# Substitutions in a minibinder against a Sesamum Copia-like protein

The target was the retrotransposon Copia-like N-terminal domain-containing protein from Sesamum.

Target sequence: MADTAGTSRENTQATVETREGNSLPIPEIVQLHGSDHSGMIIVSTLLTKNNYLTWSYAVKRALKAKLKLGFVDGTYAKPSVIDPFFEQWIRVDSMVTTWFLNCISKEIVGSFMYAKSARTLWLDLEERYG

Starting binder sequence: SSPRVEAVAEYARRLRDEAAEQSRRAGLPSFERAVAALDRHFHRVMADGGLSENDALYELNGLLLRFDLLADEAREILAQ

Structure prediction before any mutation:
């Protein structure tokens, strides 16, 4: 039997190795589940110039259900490069950023392709459409 | 690659160059090595013709953040 589904086992790896070889548990806020992927659609409504309030409410609810709201409300601050969860945080933040880009309409998404984090993207969207 | 991927890649190159410069000015060889390793990853992403647009953007988003964090940290050290 062949396992050809490029298994994203990040949610089964609950620890990260330190430079001393110690194992640290991965906090749930930086865990991804096996179903989380870059093409995922977290809300059915695309952001347009006219629907920010409805769109933002739906996105917040979706992120809260995934325990990822902190990436946009500022509670999961970006780490230093020596933080043992630096790499895992980056992977989750980048996934959330990509989810946002997937729910912005094509007419306006080009203005946001340069976002460096989910938080900065969220703040830019709020400033422009809020 | 798509025009959107290329646009983000151009920005990533600018952030890479900034991270490299700040790391050099701060006298941080370990940061310079980290920038070089990230640059190799960047080239692998751009050379991989099998990546979907979403997967390429996901990888590039991570690179933008990593270059930005290295530059920010180097600047903080220089400011001390």
């Amino acid at each position: 039997m062949a396992d050809t589904a490029g298994t994203s086992r990040e949610n089964t790896q609950a620890t990260v190795e330190t430079r001393e070889g110690n194992s640290l548990p991965i906090p749930e806020i930086v865990q991804l589940h096996g179903s989380d992927h870059s093409g995922m659609i977290i809300v059915s409504t695309l952001l347009t110039k006219n629907n920010y309030l409805t769109w933002s409410y739906a996105v917040k609810r979706a992120l809260k259900a995934k325990l990822k709201l902190g990436f946009v409300d500022g509670t999961y601050a970006k780490p230093s490069v020596i933080d043992p969860f630096f790499e895992q945080w980056i992977r989750v933040d980048s996934m959330v950023t990509t989810w946002f880009l997937n729910c912005i309409s094509k007419e306006i998404v080009g203005s946001f392709m340069y976002a460096k984090s989910a938080r900065t993207l969220w703040l830019d969207l709020e400033e422009r459409y809020g | 690659s798509s025009p959107r991927v290329e646009a983000v890649a151009e920005y990533a190159r600018r952030l890479r160059d900034e991270a490299a410069e700040q790391s050099r000015r701060a006298g941080l060889p370990s940061f310079e090595r980290a920038v070089a390793a990230l640059d190799r990853h960047f080239h692998r992403v751009m050379a991989d013709g099998g990546l979907s647009e979403n997967d390429a953007l996901y990888e590039l988003n991570g690179l933008l953040l990593r270059f930005d964090l290295l530059a920010d940290e180097a600047r903080e050290i220089l400011a001390q």

All structures and outcomes described here were predicted by a model, and none was measured experimentally.

## L65Y

The starting binder served as the first template, meaning the best design so far. Its L65, in helix 3, packed against target W89, I90 and D93. Following L65Y, the target was predicted to be bound less well than by the template, which was retained. The variant could not be placed reliably, possibly because the site lacked room for an aromatic ring.

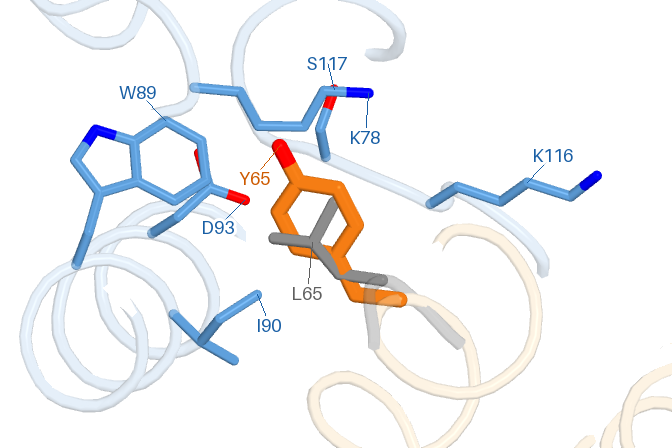
Binder L65Y near target W89, I90 and D93, with the old side chain in gray, the new one in orange and target residues in blue. Only one of the repeated predictions is pictured each time, with dashes for its possible hydrogen bonds; a bond that most other predictions lack is treated as absent in the text.

## D55T and D68Y

In binder helix 3, D55 hydrogen-bonded to target S38, and D68 formed a salt bridge with target K116. For binding to the target, D55T with D68Y was predicted to be detrimental, and the pair was dropped. No dependable binding mode emerged. Loss of either carboxylate or the bulk of tyrosine could have been responsible.

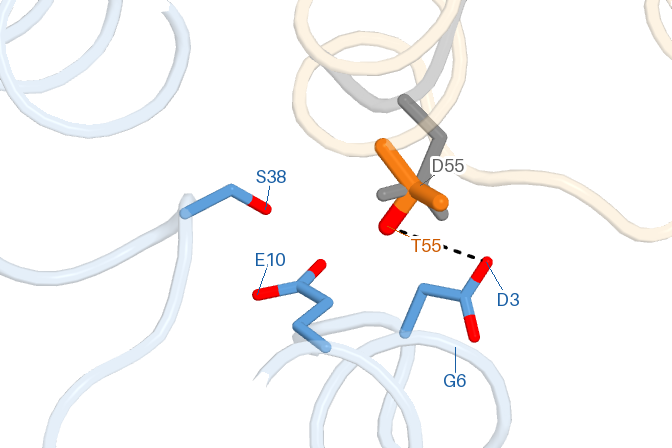
Binder D55T with target D3, G6, E10 and S38.

## L69M

Binder L69, in helix 3, lay against target K78 and F86. Bearing L69M, the binder had about the same predicted affinity, so the template stood. Methionine reached the same partners, as might be expected of a similarly sized nonpolar side chain.

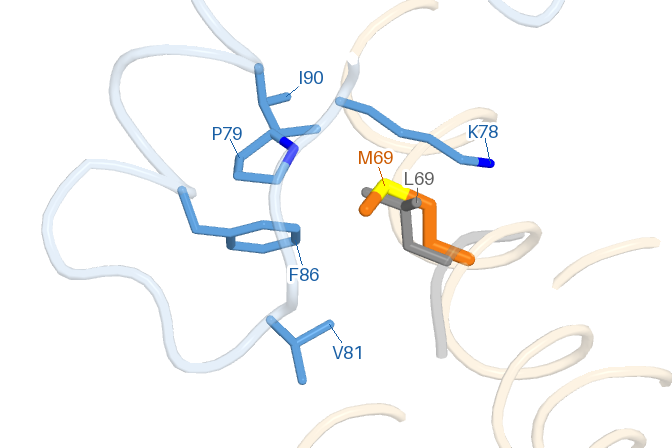
Binder L69M among target K78, V81, F86 and I90.

## F31I and L65Q

Binder F31, in helix 2, grazed target V81, while binder L65 rested on target W89, I90 and D93. Following F31I and L65Q, predicted binding was far worse than for the template, and neither was kept. The placement of the binder was uncertain. A polar amide may have been costly to bury beside target W89 and I90, although F31I could also have contributed.

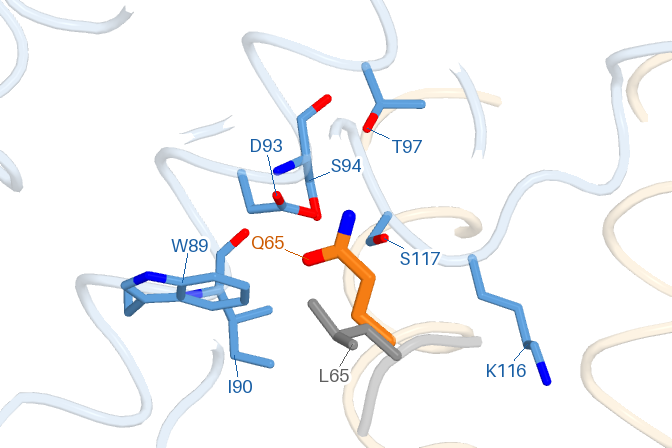
Binder L65Q, overlaid on the template's pose, near target W89, I90 and D93.

## Y58L

Y58, in binder helix 3, contacted target S38, S94 and M95 and hydrogen-bonded to the backbone of target R91. For modelled binding, Y58L was essentially neutral and was not adopted. Leucine preserved the packing without the hydrogen bond, suggesting that the ring and its hydroxyl were dispensable.

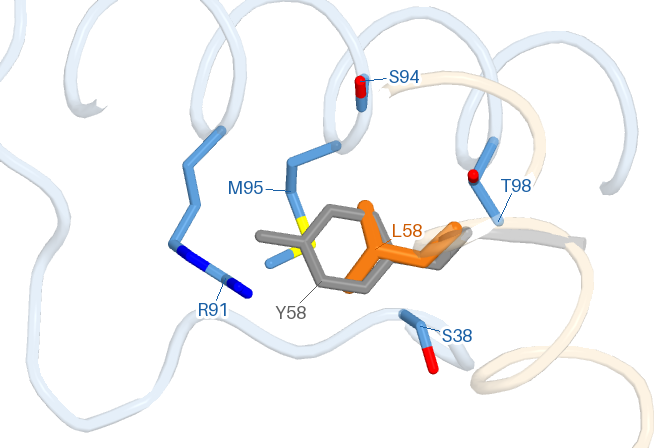
Binder Y58L beside target S38, R91, S94 and M95.

## L64V

Binder L64, in helix 3, made only marginal contact with target Y114, A115 and K116. Bearing L64V, the binder was predicted to bind far more strongly and became the template.

Valine packed against target K116. In binder helix 1, R4 gained a hydrogen bond to target N102, A7 met target M113, and Y11 hydrogen-bonded to the backbone of target Y114. Binder L57 lost its contact with target M113. The shorter side chain may have let helix 1 settle more favorably against this target loop.

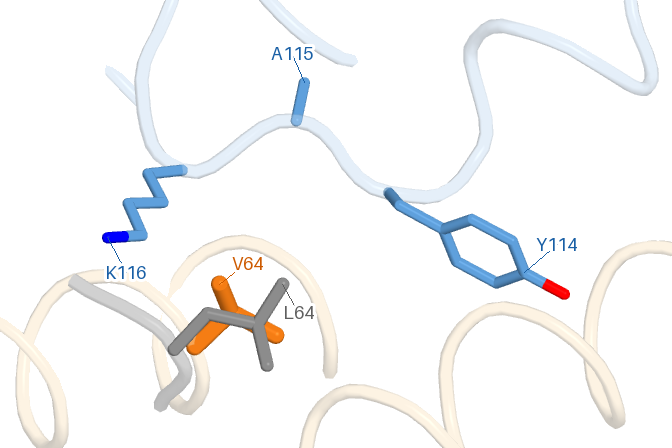
Binder L64V beside target Y114, A115 and K116.

## A7F and L65D

Binder A7 now touched target M113, and binder L65 still lay on target W89, I90 and D93. Following A7F and L65D, the target was expected to be bound far worse than by the template, which stayed in place. No reliable complex was obtained. Phenylalanine may have crowded the loop, or aspartate may have been unfavorable beside nonpolar residues and the like charge of target D93.

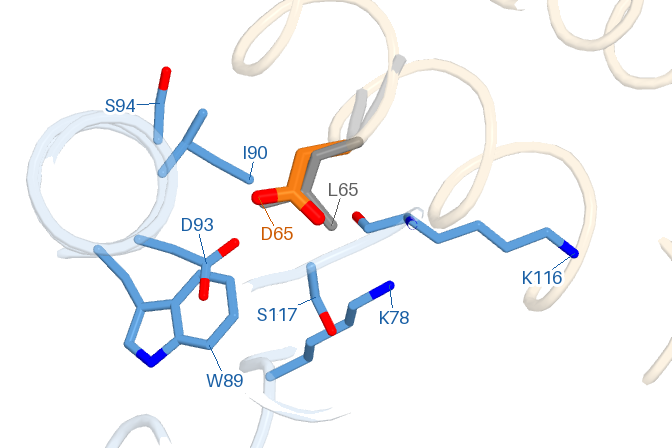
Binder L65D with target K78, W89, I90 and D93.

## Y58V and L69S

Binder Y58 contacted target S38, R91, S94 and M95, and binder L69 contacted target K78 and F86. For binding to the target, Y58V with L69S was predicted to be beneficial, and both entered the template.

V58 packed against target S38, S94, M95 and T98, and its backbone hydrogen-bonded to S94. S69 kept the partners of leucine and added a hydrogen bond to target K78. Binder L57, L65 and E73 gained contacts with target T98, K78 and V81, respectively, while binder N54 lost a backbone hydrogen bond to target S38. Smaller side chains may have seated helix 3 better, but neither substitution was tested alone.

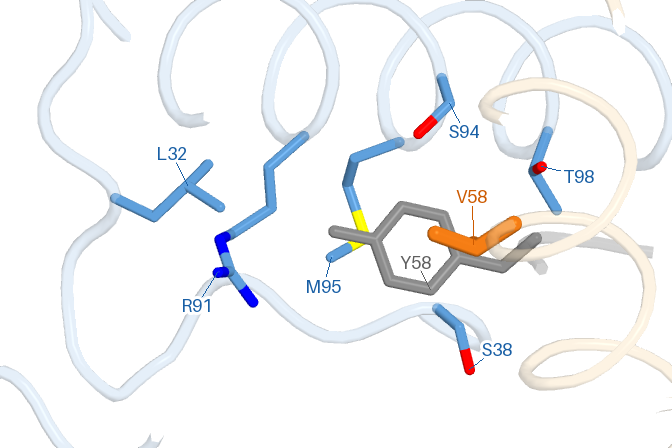
Binder Y58V among target S38, S94, M95 and T98.

## F31Y

In this template, F31 of binder helix 2 rested against target V81. Bearing F31Y, the binder bound with roughly unchanged predicted strength, and phenylalanine was kept. Tyrosine only brushed V81, and its hydroxyl appeared to offer nothing to this nonpolar partner.

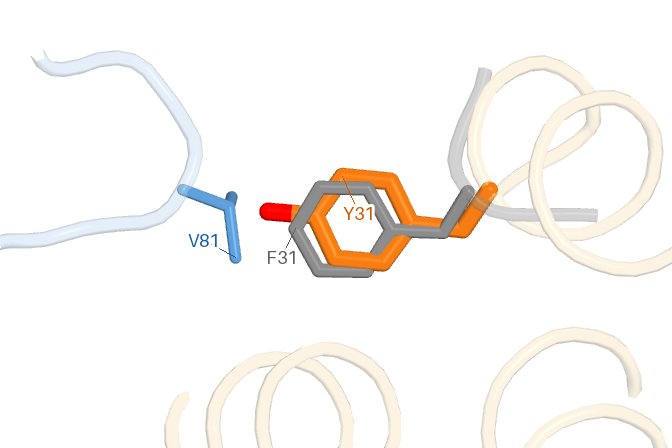
Binder F31Y next to target V81.

## L65G

Binder L65 was by now in contact with target K78, W89, I90, D93 and S117. Following L65G, the target was predicted to be bound better than by the template, and the substitution was carried forward.

Glycine only skimmed target I90 and K116. However, binder V64 packed against target K116, binder D68 gained a salt bridge with target K78, and binder E73 gained a hydrogen bond to target S80. Binder Y11 lost its hydrogen bond to the backbone of target Y114. Although glycine usually destabilizes a helix, removing the side chain may have relieved crowding, consistent with the poorer designs carrying tyrosine, glutamine or aspartate here.

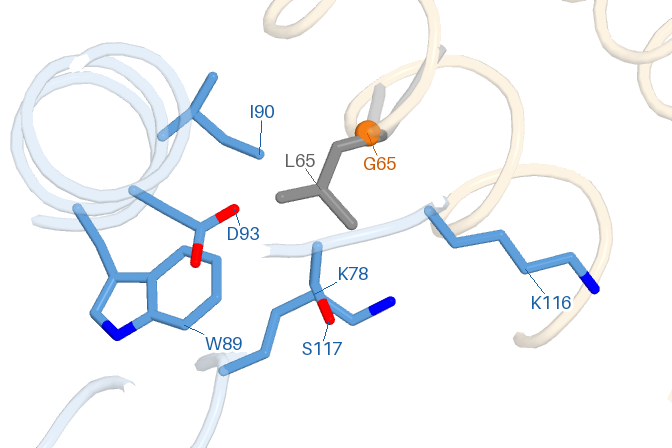
Binder L65G with target K78, W89, I90, D93 and K116.

## G62L and V64Y

In binder helix 3, G62 lightly touched target I90 and S94, and V64 lay against target K116. For modelled binding, G62L with V64Y was strongly detrimental, leaving the template unchanged.

L62 packed against target I90 and R91 and made a backbone hydrogen bond to target S94. Y64 contacted target A115 and hydrogen-bonded to its backbone. Meanwhile, binder R4 lost its hydrogen bonds to target L101 and N102, binder A7 left target M113, and binder R66 came near the like charge of target R91. The added bulk probably shifted the binder, gaining local contacts at the expense of helix 1.

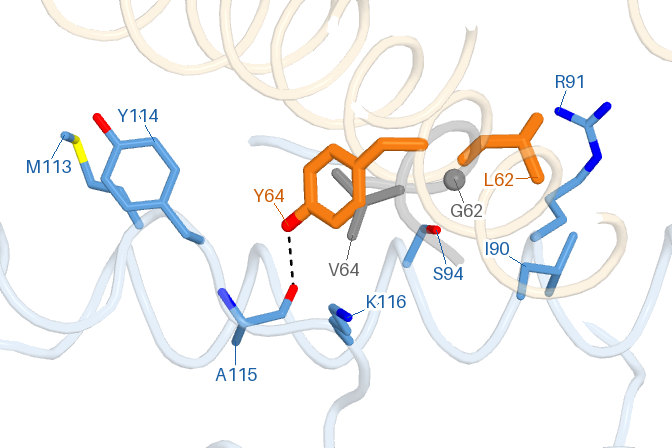
Binder G62L and V64Y near target I90, R91, S94, A115 and K116.

## D55L and L57G

Early in binder helix 3, D55 hydrogen-bonded to target S38 and L57 leaned on target T98. Bearing D55L and L57G, the binder was predicted to bind far less strongly and was set aside. Its position on the target was poorly defined. Lost packing, a lost hydrogen bond or a helix loosened by glycine were all plausible causes.

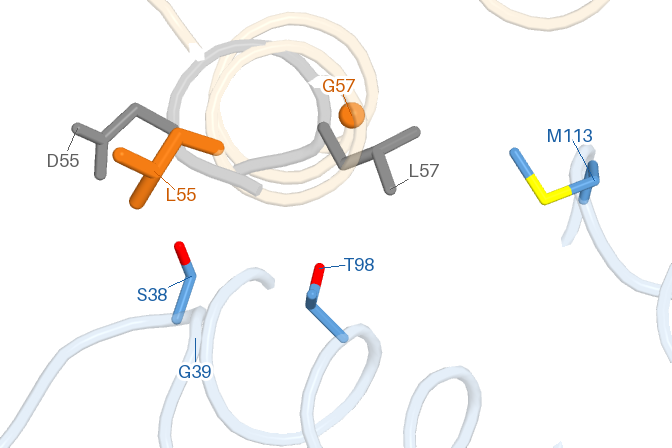
Binder D55L and L57G with target S38, G39, T98 and M113.

## D68A

Binder D68, in helix 3, formed salt bridges with target K78 and K116. Following D68A, the target was expected to be bound about as well as by the template, so aspartate remained. Alanine kept only the packing against K116. The salt bridges may have contributed little overall, as is common for charges exposed to water.

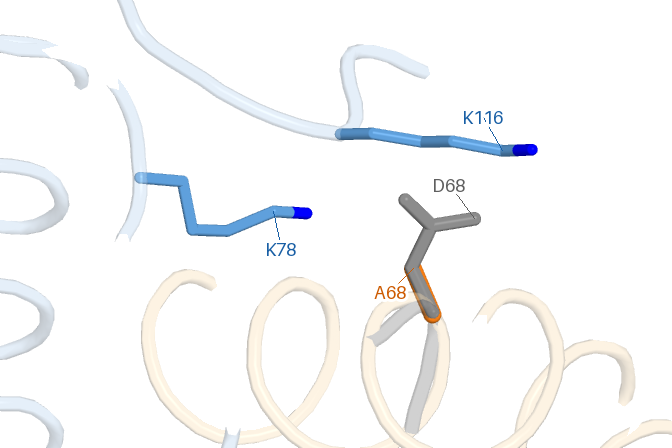
Binder D68A near target K78 and K116.

## E73L

Late in binder helix 3, E73 lay against target S80 and V81, hydrogen-bonding to S80 and the V81 backbone. For binding to the target, E73L was computed to be about neutral and was not retained. Leucine packed against V81 alone, while binder F31 and V64 lost their packing against target V81 and K116, respectively. The contacts did not explain why these losses were tolerated.

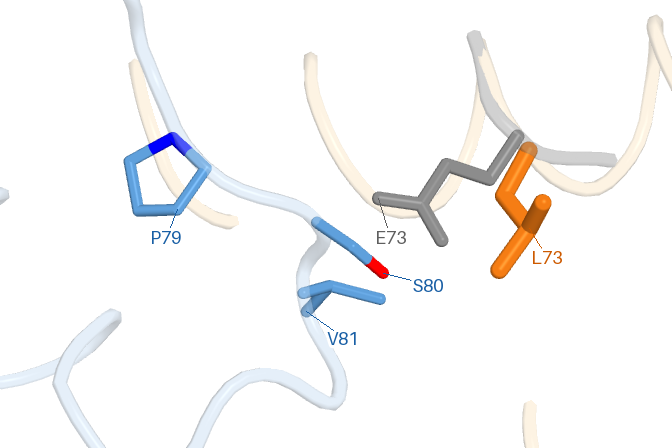
Binder E73L beside target P79, S80 and V81.

## E10Y and D55L

Binder E10, in helix 1, had no consistent target partner, whereas binder D55 hydrogen-bonded to target S38. Bearing E10Y and D55L, the binder showed little change in predicted affinity, and the template stood. Y10 packed against target Y114, and L55 scarcely reached S38. This suggested that L57G was the greater liability in the earlier D55L design, although a gain from Y10 could have masked a loss here.

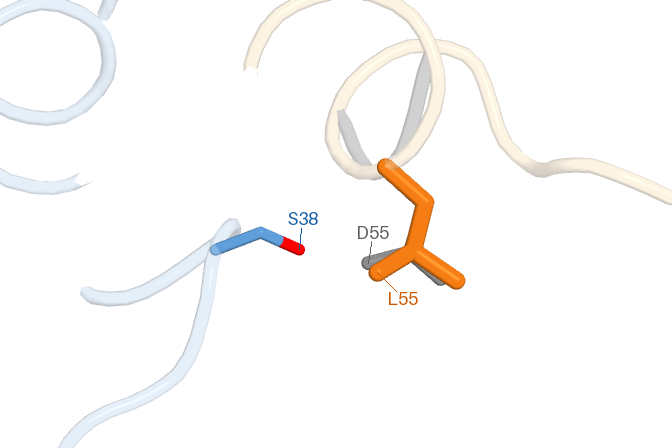
Binder D55L next to target S38.

## Y11T and G62P

Y11, in binder helix 1, lay across target Y114, A115 and K116, and binder G62 grazed target I90 and S94. Following Y11T and G62P, predicted binding fell far below that of the template, and both were discarded. No trustworthy binding mode was found. Proline may have distorted helix 3, and threonine may have been too short to cover the target loop.

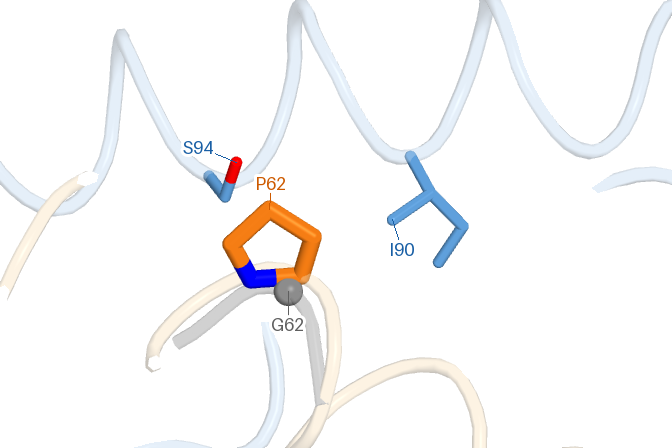
Binder G62P, overlaid on the template's pose, near target I90 and S94.

## Y11F

Binder Y11, with the same contacts to target Y114, A115 and K116, was next replaced alone. For modelled binding, Y11F was about neutral, and tyrosine was kept. Phenylalanine maintained those contacts, suggesting that the ring sufficed without the hydroxyl.

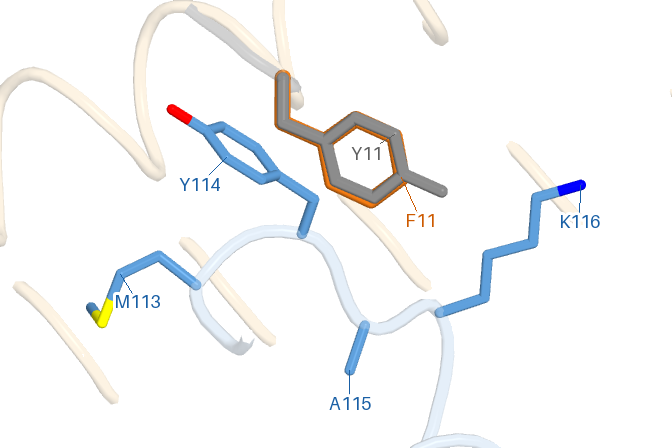
Binder Y11F beside target M113, Y114, A115 and K116.

## Y58V, L64V, L65G and L69S together

The best design carried these four substitutions. It was predicted to bind far better than the starting binder, and its interface was modelled with confidence.

Final binder sequence: SSPRVEAVAEYARRLRDEAAEQSRRAGLPSFERAVAALDRHFHRVMADGGLSENDALVELNGLVGRFDSLADEAREILAQ

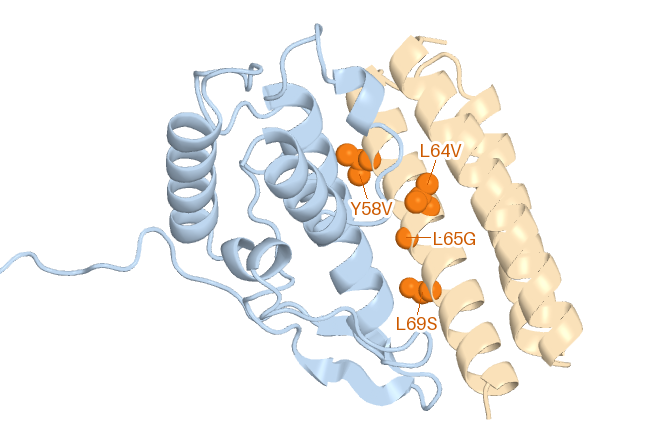
The whole final complex, with the target in pale blue, the binder in pale orange and side chains that differ from the start as orange spheres.

The predictions favored an interface carried by binder helices 1 and 3. In helix 1, R4 hydrogen-bonded to target L101 and N102, the small nonpolar A7 and V8 met target M113, and an aromatic residue at position 11 covered target Y114 to K116. In helix 3, N54 and N61 hydrogen-bonded to target N102 and T98, respectively, L57 packed against target T98, and R66 paired with target E87. Binder R4, V8, N54, N61 and R66 were never varied, so their roles were inferred from contacts alone.

Along binder helix 3, the predictions favored compact side chains: valine at 64 most clearly, glycine at 65, and valine at 58 together with serine at 69. Binder positions 31, 68 and 73 tolerated tyrosine, alanine and leucine, respectively, without benefit. The predictions argued against tyrosine at binder position 65 and, on the evidence of paired substitutions only, against polar or acidic residues at 65, bulk at 7, 62, 64 or 68, proline at 62, and shortening Y11 or L57.